User: How does this starting design, an antibody Fv, sit on its target, a bacterial anti-sigma factor antagonist?

Target: MDIQIEYRTPYMVVYLSGEVDLHSSPSAREVILDCMKKKMPLLVDLSGVSYMDSSGVASLVEGYQAARKQSLDFALVAVAQSAMNVLKLARLDKVFPIHASLDDVV

Starting design: VH: QVQLQESGAGLVKPSETLSLTCGVAGGSDGIYYDSWIRQPPGKGLEWIGEILLEEIINYNPSLKSRVTISVDTSKSQFSLKLSSVTAADTAVYYCAREELPRDEMTGLAYWGQGTLVTVSS VL: DIQMTQSPSILSASVGDRVTITCRASQSDVTEVAWYQQKPGKAPTLVIYDATKLHSGVPSRFSGTESGTEFTLTISSLQPDDFATYYCQQYESAPLTFGQGTKLEIK

Computed backbone of the complex, before any changes:
């Protein structure tokens, strides 16, 4: 799993690519929560995700909760089908704000 | 293995608040929904609401104005409060858990034994 | 909201019979459906999830099918232990909803 971080005013953008599972999700979680500590709105781009399980979803939930506590925007962008399938199974596809592309937000 | 058990008062007066607690033993590392379900005597099952990961809550719209679900993570418990009860709220109350251990939701695989709550003047 | 319409409400059958219970979802694209068995005085127990998958420990005489908006539970050769009330449930989206139940009785 690879993680890239980019600033696109006013958002921080985190790109996750590869497999987000029990092994790699602690790294994704740490990056997401560190971004929330900077007190900036966050977009998580999931276009490069080839696999996601419930541990990956839990990392996104923690970021969403941290953002809500600070009244910051948190959204998912370009969600790959593999990640979307798990979000729908967990009934979180209607909880997270989800955008088709970064262009829809910035 | 996950085990659930309901507790609380079995008799509640009309217009008062029904209050139940579900204790959870054993756990899951994955995503799970904890639910309250009720069944009036001789009738079908009614889903009351659920809580995901201690914070995200969905309620049955028909009960939403009267129901509160909450969690105490330090005690591995979640609770139900139902206000302004009437005889129509007399039912067996169940807590249950649905898990997503990897990429497959399994429905409500774990249930408490149920507790009867009677609303009587 | 997704409603589950279950039929029949009462089904009389004999040991060894094949029985089928049906639920219809009020909208298309519902795939997350469970079936529960409930005996008097007991909590429901999970039989089928994801419309067709057998829960661990459930006998292979139980099966589930999905076709469009219709979901079925079939017991291929009824055993004495199978006389109970059965509920379907959709867990595709909140609010989660149950069918009205089918009481399976000895003829």
């Amino acid at each position: 799993m690879d993680i890239q971080i980019e600033y696109r005013t006013p958002y921080m953008v985190v790109y996750l690519s590869g497999e987000v599972d029990l092994h790699s999700s602690p790294s994704a979680r740490e990056v997401i929560l560190d971004c929330m500590k900077k007190k900036m709105p966050l977009l998580v781009d999931l276009s490069g995700v080839s696999y996601m399980d419930s541990s990956g979803v839990a990392s996104l939930v923690e970021g969403y909760q941290a953002a809500r506590k600070q009244s910051l925007d948190f959204a998912l962008v370009a969600v790959a089908q593999s990640a979307m399938n798990v979000l729908k199974l967990a009934r979180l596809d209607k909880v997270f704000p989800i955008h088709a592309s970064l262009d829809d937000v910035v | 293995q996950v085990q659930l058990q309901e507790s609380g008062a079995g008799l509640v007066k009309p217009s008062e608040t029904l209050s139940l607690t579900c204790g959870v033993a054993g756990g899951s590392d994955g995503i799970y929904y904890d639910s309250w379900i009720r069944q009036p005597p001789g009738k079908g099952l009614e889903w009351i609401g659920e809580i995901l990961l201690e914070e995200i809550i969905n309620y049955n719209p028909s009960l939403k104005s009267r129901v509160t679900i909450s969690v105490d993570t330090s005690k591995s418990q979640f609770s139900l409060k139902l206000s302004s009860v009437t005889a129509a709220d007399t039912a067996v109350y169940y807590c249950a858990r649905e898990e997503l251990p990897r990429d497959e939701m399994t429905g409500l695989a774990y249930w408490g034994q149920g507790t009867l709550v009677t609303v009587s003047s | 909201d997704i409603q589950m319409t279950q039929s029949p409400s009462i089904l009389s059958a004999s040991v060894g019979d094949r029985v089928t219970i049906t639920c219809r979802a009020s909208q298309s694209d519902v795939t997350e459906v469970a079936w529960y068995q409930q005996k008097p005085g007991k909590a429901p127990t999970l039989v089928i999830y994801d419309a067709t998958k057998l829960h661990s420990g459930v006998p292979s005489r139980f099966s589930g099918t999905e076709s469009g908006t219709e979901f079925t539970l079939t017991i291929s050769s009824l055993q004495p232990d199978d006389f109970a009330t059965y509920y379907c449930q959709q867990y595709e989206s909140a609010p989660l909803t149950f069918g009205q139940g089918t009481k399976l009785e000895i003829k």

Expert: It has no reliably predicted position on the target. All structures and outcomes here are computed, and none is measured. Binder residues carry a VH or VL label, and the rest belong to the target. Numbering runs sequentially along each chain, not by an antibody scheme.

User: The first trial combines VH L53G and VH E55G in CDR-H2 with VH R102P in CDR-H3. Do they bring about stronger binding than the start?

Expert: The old residues have no dependable contacts to compare. Yes, predicted binding is far stronger, and this becomes the best design so far. VH G53 grazes Q65, the VH G55 backbone hydrogen-bonds to R68, and VH P102 forms a backbone-to-backbone hydrogen bond with S54. Removing long side chains may let both loops bring their backbones close, though no single mutation can take the credit.

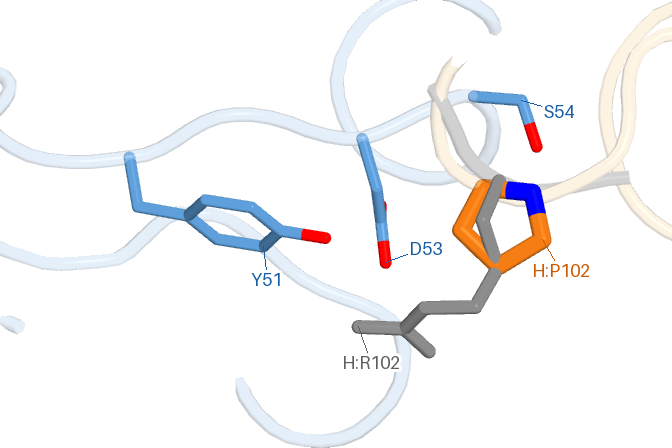
VH R102P beside target Y51, D53 and S54, with the old side chain gray, the new one orange and target residues blue. Here and below, any dashes link polar atoms that lie close in one sampled model; only those that persist from model to model count as bonds in the text.

User: Does pairing VH I56G with VH P101N do anything to binding at all?

Expert: Beforehand, VH I56 rests against V61, Y64, L92 and V95, while VH P101 just brushes S54. Yes, the pair strengthens predicted binding, and both are carried forward. VH G56 only skims Y64, R68 and V95, as VH N101 does S54. The pose shifts: VH I31 trades S54 and V57 for V61, VH Y33 hydrogen-bonds to the R91 backbone, and VH L100 gains L92 but loses its backbone bond to S54. These contacts don't reveal which mutation helps.

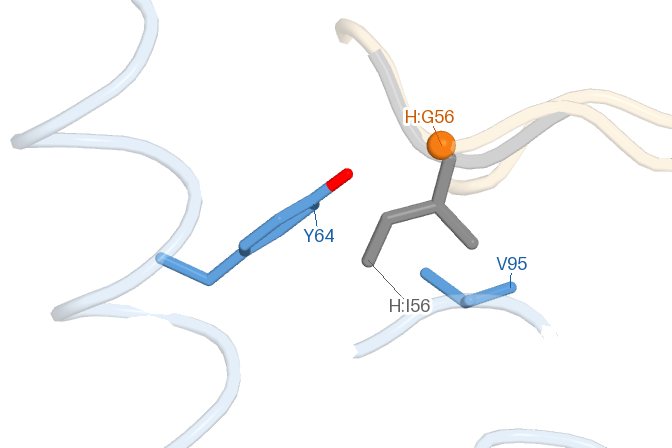
VH I56G near target Y64 and V95, with the old binder laid onto the new pose.

User: Would VH N101P alone be considered an affinity-maturing change?

Expert: VH N101 makes only glancing contact with S54. No, predicted affinity erodes sharply, so asparagine stays. Proline sits against S54, but VH L100 loses L92, and VH P102 loses its packing against S54 and V57. Consecutive prolines may stiffen CDR-H3 into a less suitable shape. This points to asparagine as the helpful half of the previous pair.

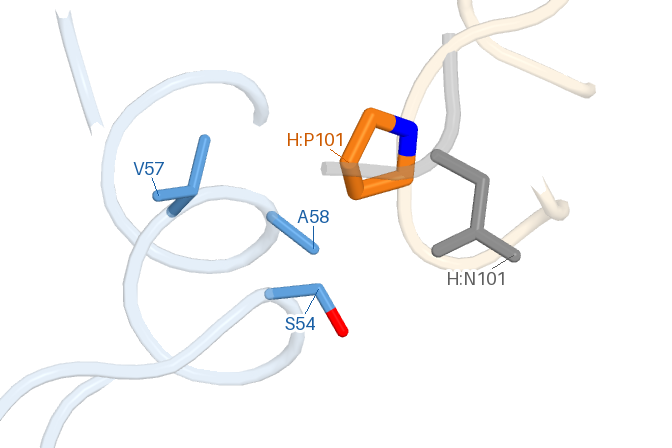
VH N101P near target S54, V57 and A58, with the old binder laid onto the new pose.

User: Should I expect VH G55E with VH M105L to boost binding?

Expert: VH G55 lightly touches Y64 and R68, and VH M105 in CDR-H3 lies against A90. No, expect a steep decline, so neither is kept. The binder no longer has a reliable placement. Glutamate may disturb a turn that needs glycine, or branched leucine may fit worse than flexible methionine, but the trial cannot separate them.

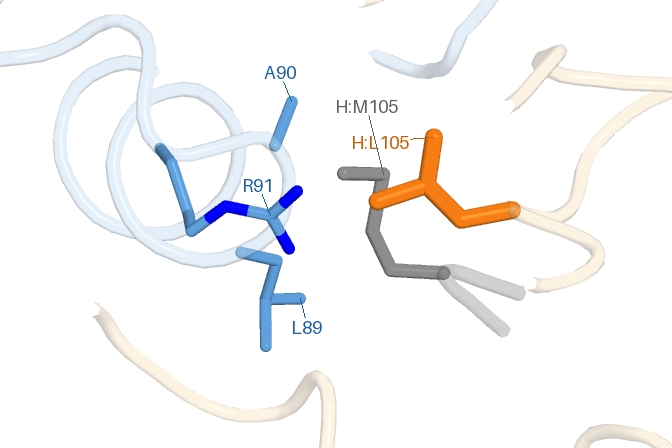
VH M105L beside target L89, A90 and R91.

User: Is VH N58Q likely to hurt the interaction?

Expert: VH N58 in CDR-H2 sits at the fringe of R91, K94 and V95. Yes, it is predicted to hurt badly, and it is dropped. No dependable pose remains. Glutamine keeps the amide and adds just one methylene, so reach may matter, but such faint contacts don't explain so large a loss.

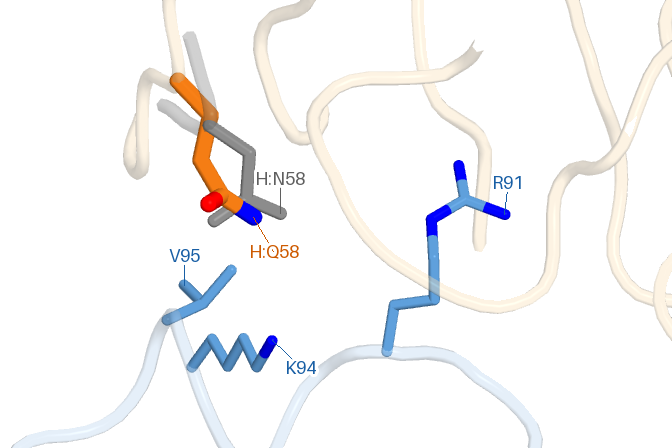
VH N58Q beside target R91, K94 and V95.

User: Is the interaction likely to be reinforced by VH L52F?

Expert: VH L52 in CDR-H2 nestles against V61 and L92. No, the modelled interaction is severely undermined, so leucine stays. The variant finds no settled position. Both side chains are hydrophobic, which suggests that the larger, rigid ring is a poor shape for this spot.

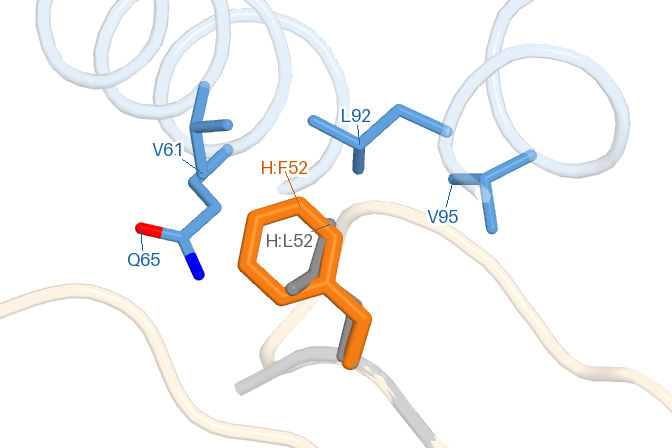
VH L52F near target V61, Q65, L92 and V95, with the variant laid onto the earlier pose.

User: Does VH G53N give stronger binding than the best design so far?

Expert: VH G53 only grazes Q65. No, predicted binding weakens greatly, and glycine is retained. Asparagine finds no steady partner. VH L52 loses V61, and VH L100 exchanges A90 and L92 for S54, although VH I31 picks up V57. Glycine probably matters here for the loop shape it permits.

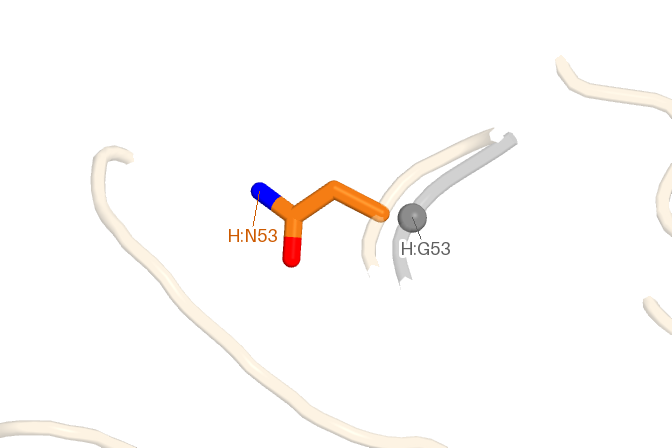
VH G53N, with the old binder laid onto the new pose and no target residue close enough to draw.

User: Does VH G55D do anything to binding?

Expert: VH G55 lies just within reach of Y64 and R68. Yes, it weakens predicted binding drastically and is set aside. The binder's placement becomes uncertain. An acid near R68 might look attractive, but both acidic variants at this point in CDR-H2 fare poorly, this one with no accompanying mutation. The turn may need glycine's flexibility or small size.

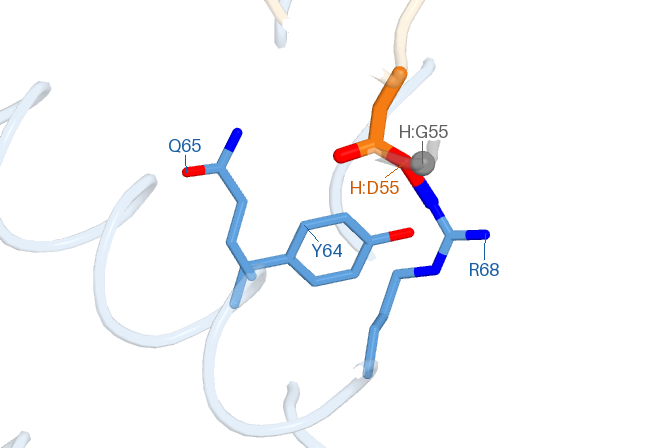
VH G55D beside target Y64, Q65 and R68.

User: Would VH G53L, VH M105T and VL E32D together mature affinity?

Expert: VH G53 brushes Q65, VH M105 meets A90, and VL E32 in CDR-L1 leans on L89. No, computed affinity erodes heavily, and none is kept. No trustworthy pose emerges. Losing the glycine is a plausible cause, given VH G53N, but the two shortened side chains might also fall short of L89 and A90.

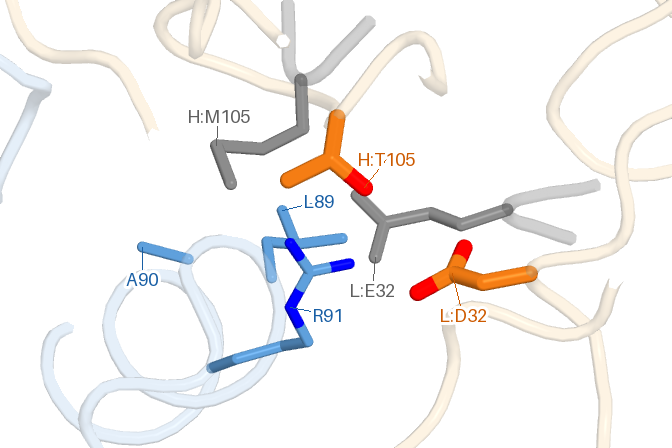
VH M105T and VL E32D beside target L89, A90 and R91.

User: Should I expect a boost from VH G56I?

Expert: VH G56 has only slight contact with Y64, R68 and V95. Yes, a large boost is predicted, making this the best design so far. The restored isoleucine presses against Y64, L92 and V95. The pose shifts, with VH I31 gaining V57 and a backbone hydrogen bond to S54, and the VH G55 backbone bonding to R68 again. VH L100 gives up A90 and L92, and VH P102 loses its packing against S54.

Covering that hydrophobic patch probably outweighs those losses. The earlier gain from VH P101N apparently masked a cost from VH I56G.

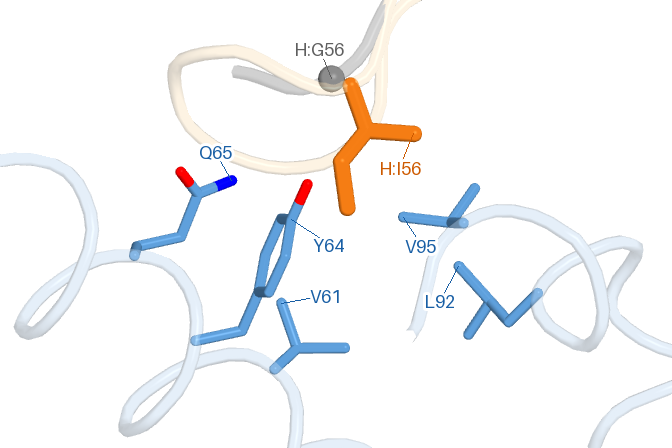
VH G56I near target V61, Y64, Q65, L92 and V95, with the old binder laid onto the new pose.

User: Are VH I31A, VH Y33F and VH D103S together likely to hurt the interaction?

Expert: In CDR-H1, VH I31 covers V57, A58 and V61 and bonds through its backbone to S54, while VH Y33 lies against R91 and hydrogen-bonds to the A90 backbone. In CDR-H3, VH D103 contacts D53 and Y51, hydrogen-bonding to the latter. Yes, the predicted harm is large, so all are discarded. The binder loses its defined position. Each mutation removes something plausibly useful (hydrophobic bulk, a hydroxyl, a carboxylate), but their shares are unknown.

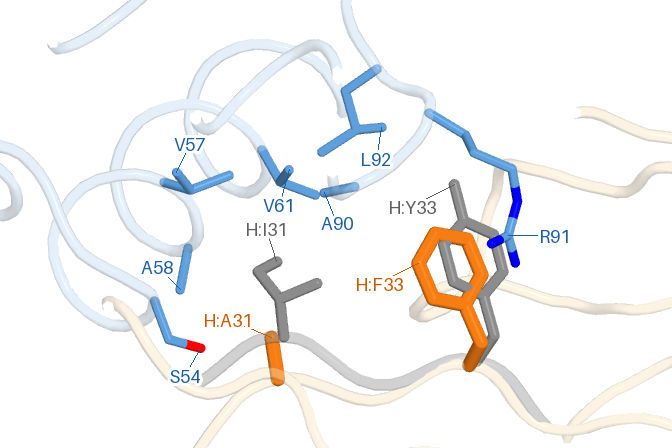
VH I31A and VH Y33F near target S54, V57, A58, V61, A90, R91 and L92, with the variant laid onto the earlier pose.

User: Is the interaction likely to be reinforced by VH E54P with VH P102G?

Expert: VH E54 in CDR-H2 forms a salt bridge with K69, and VH P102 shares a backbone hydrogen bond with target S54. No, it is predicted to be strongly undermined, and neither is adopted. There is no convincing pose. Proline removes the charge that pairs with K69, while glycine may loosen CDR-H3, and either could be responsible.

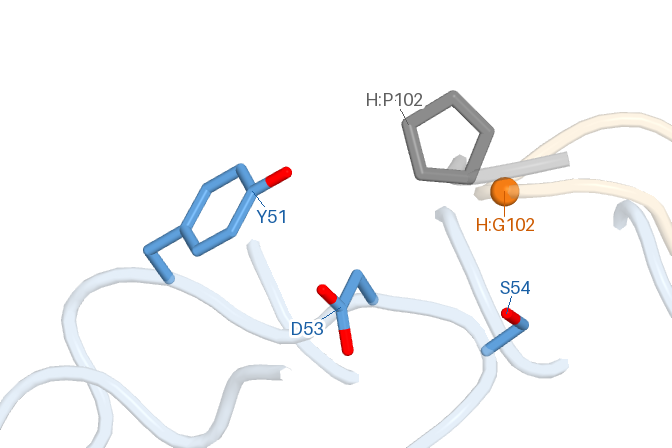
VH P102G beside target Y51, D53 and S54.

User: Does VH E54W on its own bring about stronger binding?

Expert: It replaces the same glutamate that pairs with K69. No, modelled binding is far weaker, so glutamate stays. The binder shifts, and tryptophan lands against target S54. VH L52 loses L92, VH I56 loses Y64, and VH G55 loses its bond to R68. Lost charge, added bulk or both seem to dislodge CDR-H2, and lost charge would also fit the proline variant.

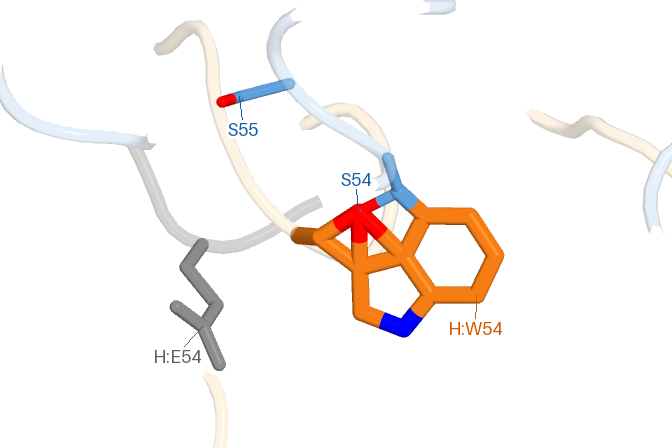
VH E54W near target S54 and S55, with the old binder laid onto the new pose.

User: Does VH E98D with VH M105E change binding at all?

Expert: In CDR-H3, VH E98 makes a salt bridge with R91, and VH M105 rests on L89 and A90. Yes, predicted binding falls a long way, and both are rejected. The variant cannot be placed with confidence. Aspartate may be too short for the bridge, and glutamate puts a charge beside nonpolar residues. Every replacement of VH M105 has come with other mutations, so its own importance is uncertain.

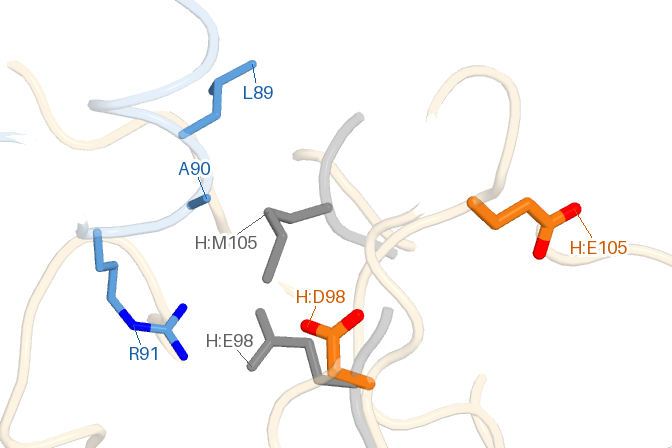
VH M105E and VH E98D near target L89, A90 and R91, with the variant laid onto the earlier pose.

User: Would VH G30H with VH L100W count as affinity-maturing?

Expert: VH G30 in CDR-H1 skims S54 and A58. VH L100 fits against S54, V57 and V86, with a backbone hydrogen bond to S54. No, predicted affinity erodes greatly, and the best design so far stands. Histidine hydrogen-bonds to S54, and tryptophan keeps leucine's packing partners. However, VH I31 and VH P102 lose their backbone bonds to S54, and VH I31 loses V61. The extra bulk probably crowds the loops around S54.

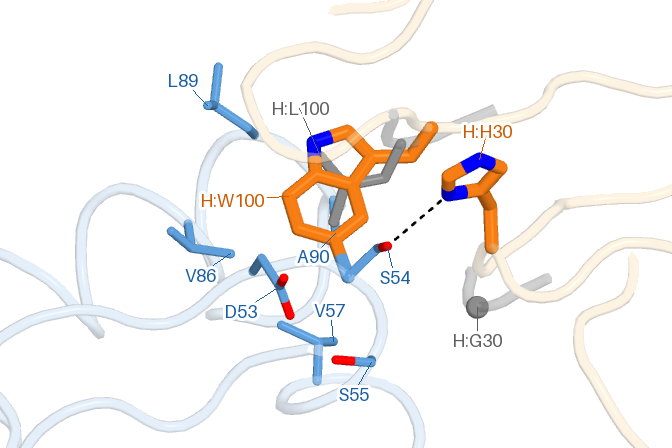
VH L100W and VH G30H beside target D53, S54, S55, V57, V86, L89 and A90.

User: Which design comes out best overall?

Expert: The one produced by VH G56I, which is predicted to bind far better than the start. It carries VH L53G, VH E55G, VH P101N and VH R102P, with the original VH I56 restored.

Final design: VH: QVQLQESGAGLVKPSETLSLTCGVAGGSDGIYYDSWIRQPPGKGLEWIGEILGEGIINYNPSLKSRVTISVDTSKSQFSLKLSSVTAADTAVYYCAREELNPDEMTGLAYWGQGTLVTVSS VL: DIQMTQSPSILSASVGDRVTITCRASQSDVTEVAWYQQKPGKAPTLVIYDATKLHSGVPSRFSGTESGTEFTLTISSLQPDDFATYYCQQYESAPLTFGQGTKLEIK

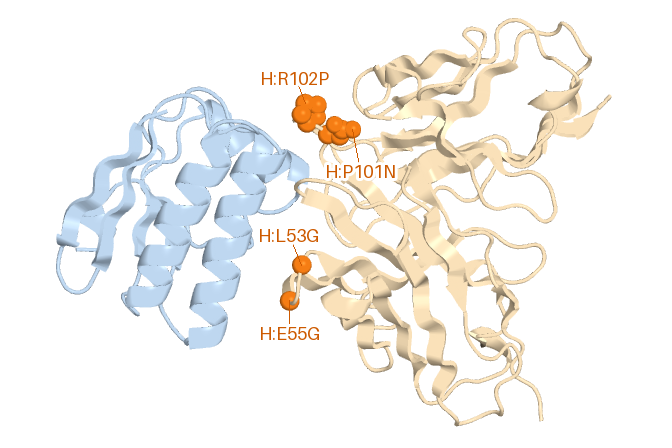
The whole final complex, with the target pale blue, the binder pale orange and side chains that differ from the start as orange spheres.

User: What does this target want from a binder?

Expert: The predictions favor moderately sized hydrophobic side chains across its helices and adjoining loop: VH I31 on V57, A58 and V61, VH L52 on L92, VH I56 on Y64, L92 and V95, VH L100 on V57 and V86, and VH M105 on L89 and A90. Single mutations support VH L52 and VH I56 most directly.

The favored interface also gives polar residues partners. R91 receives salt bridges from VH E50 and VH E98, a backbone hydrogen bond from VL Y91, and packing from VH Y33 and VL L96. VH E54 pairs with K69, VH D103 hydrogen-bonds to Y51, and target S54 bonds to the backbones of VH I31, VH L100 and VH P102.

Residues with little side-chain contact matter too, so the predictions favor keeping VH G53, VH G55, VH N58 and VH N101. They disfavor large aromatics in place of VH L52 or VH E54, side chains at those two glycines, a second proline just before VH P102 and, more tentatively, added bulk around target S54.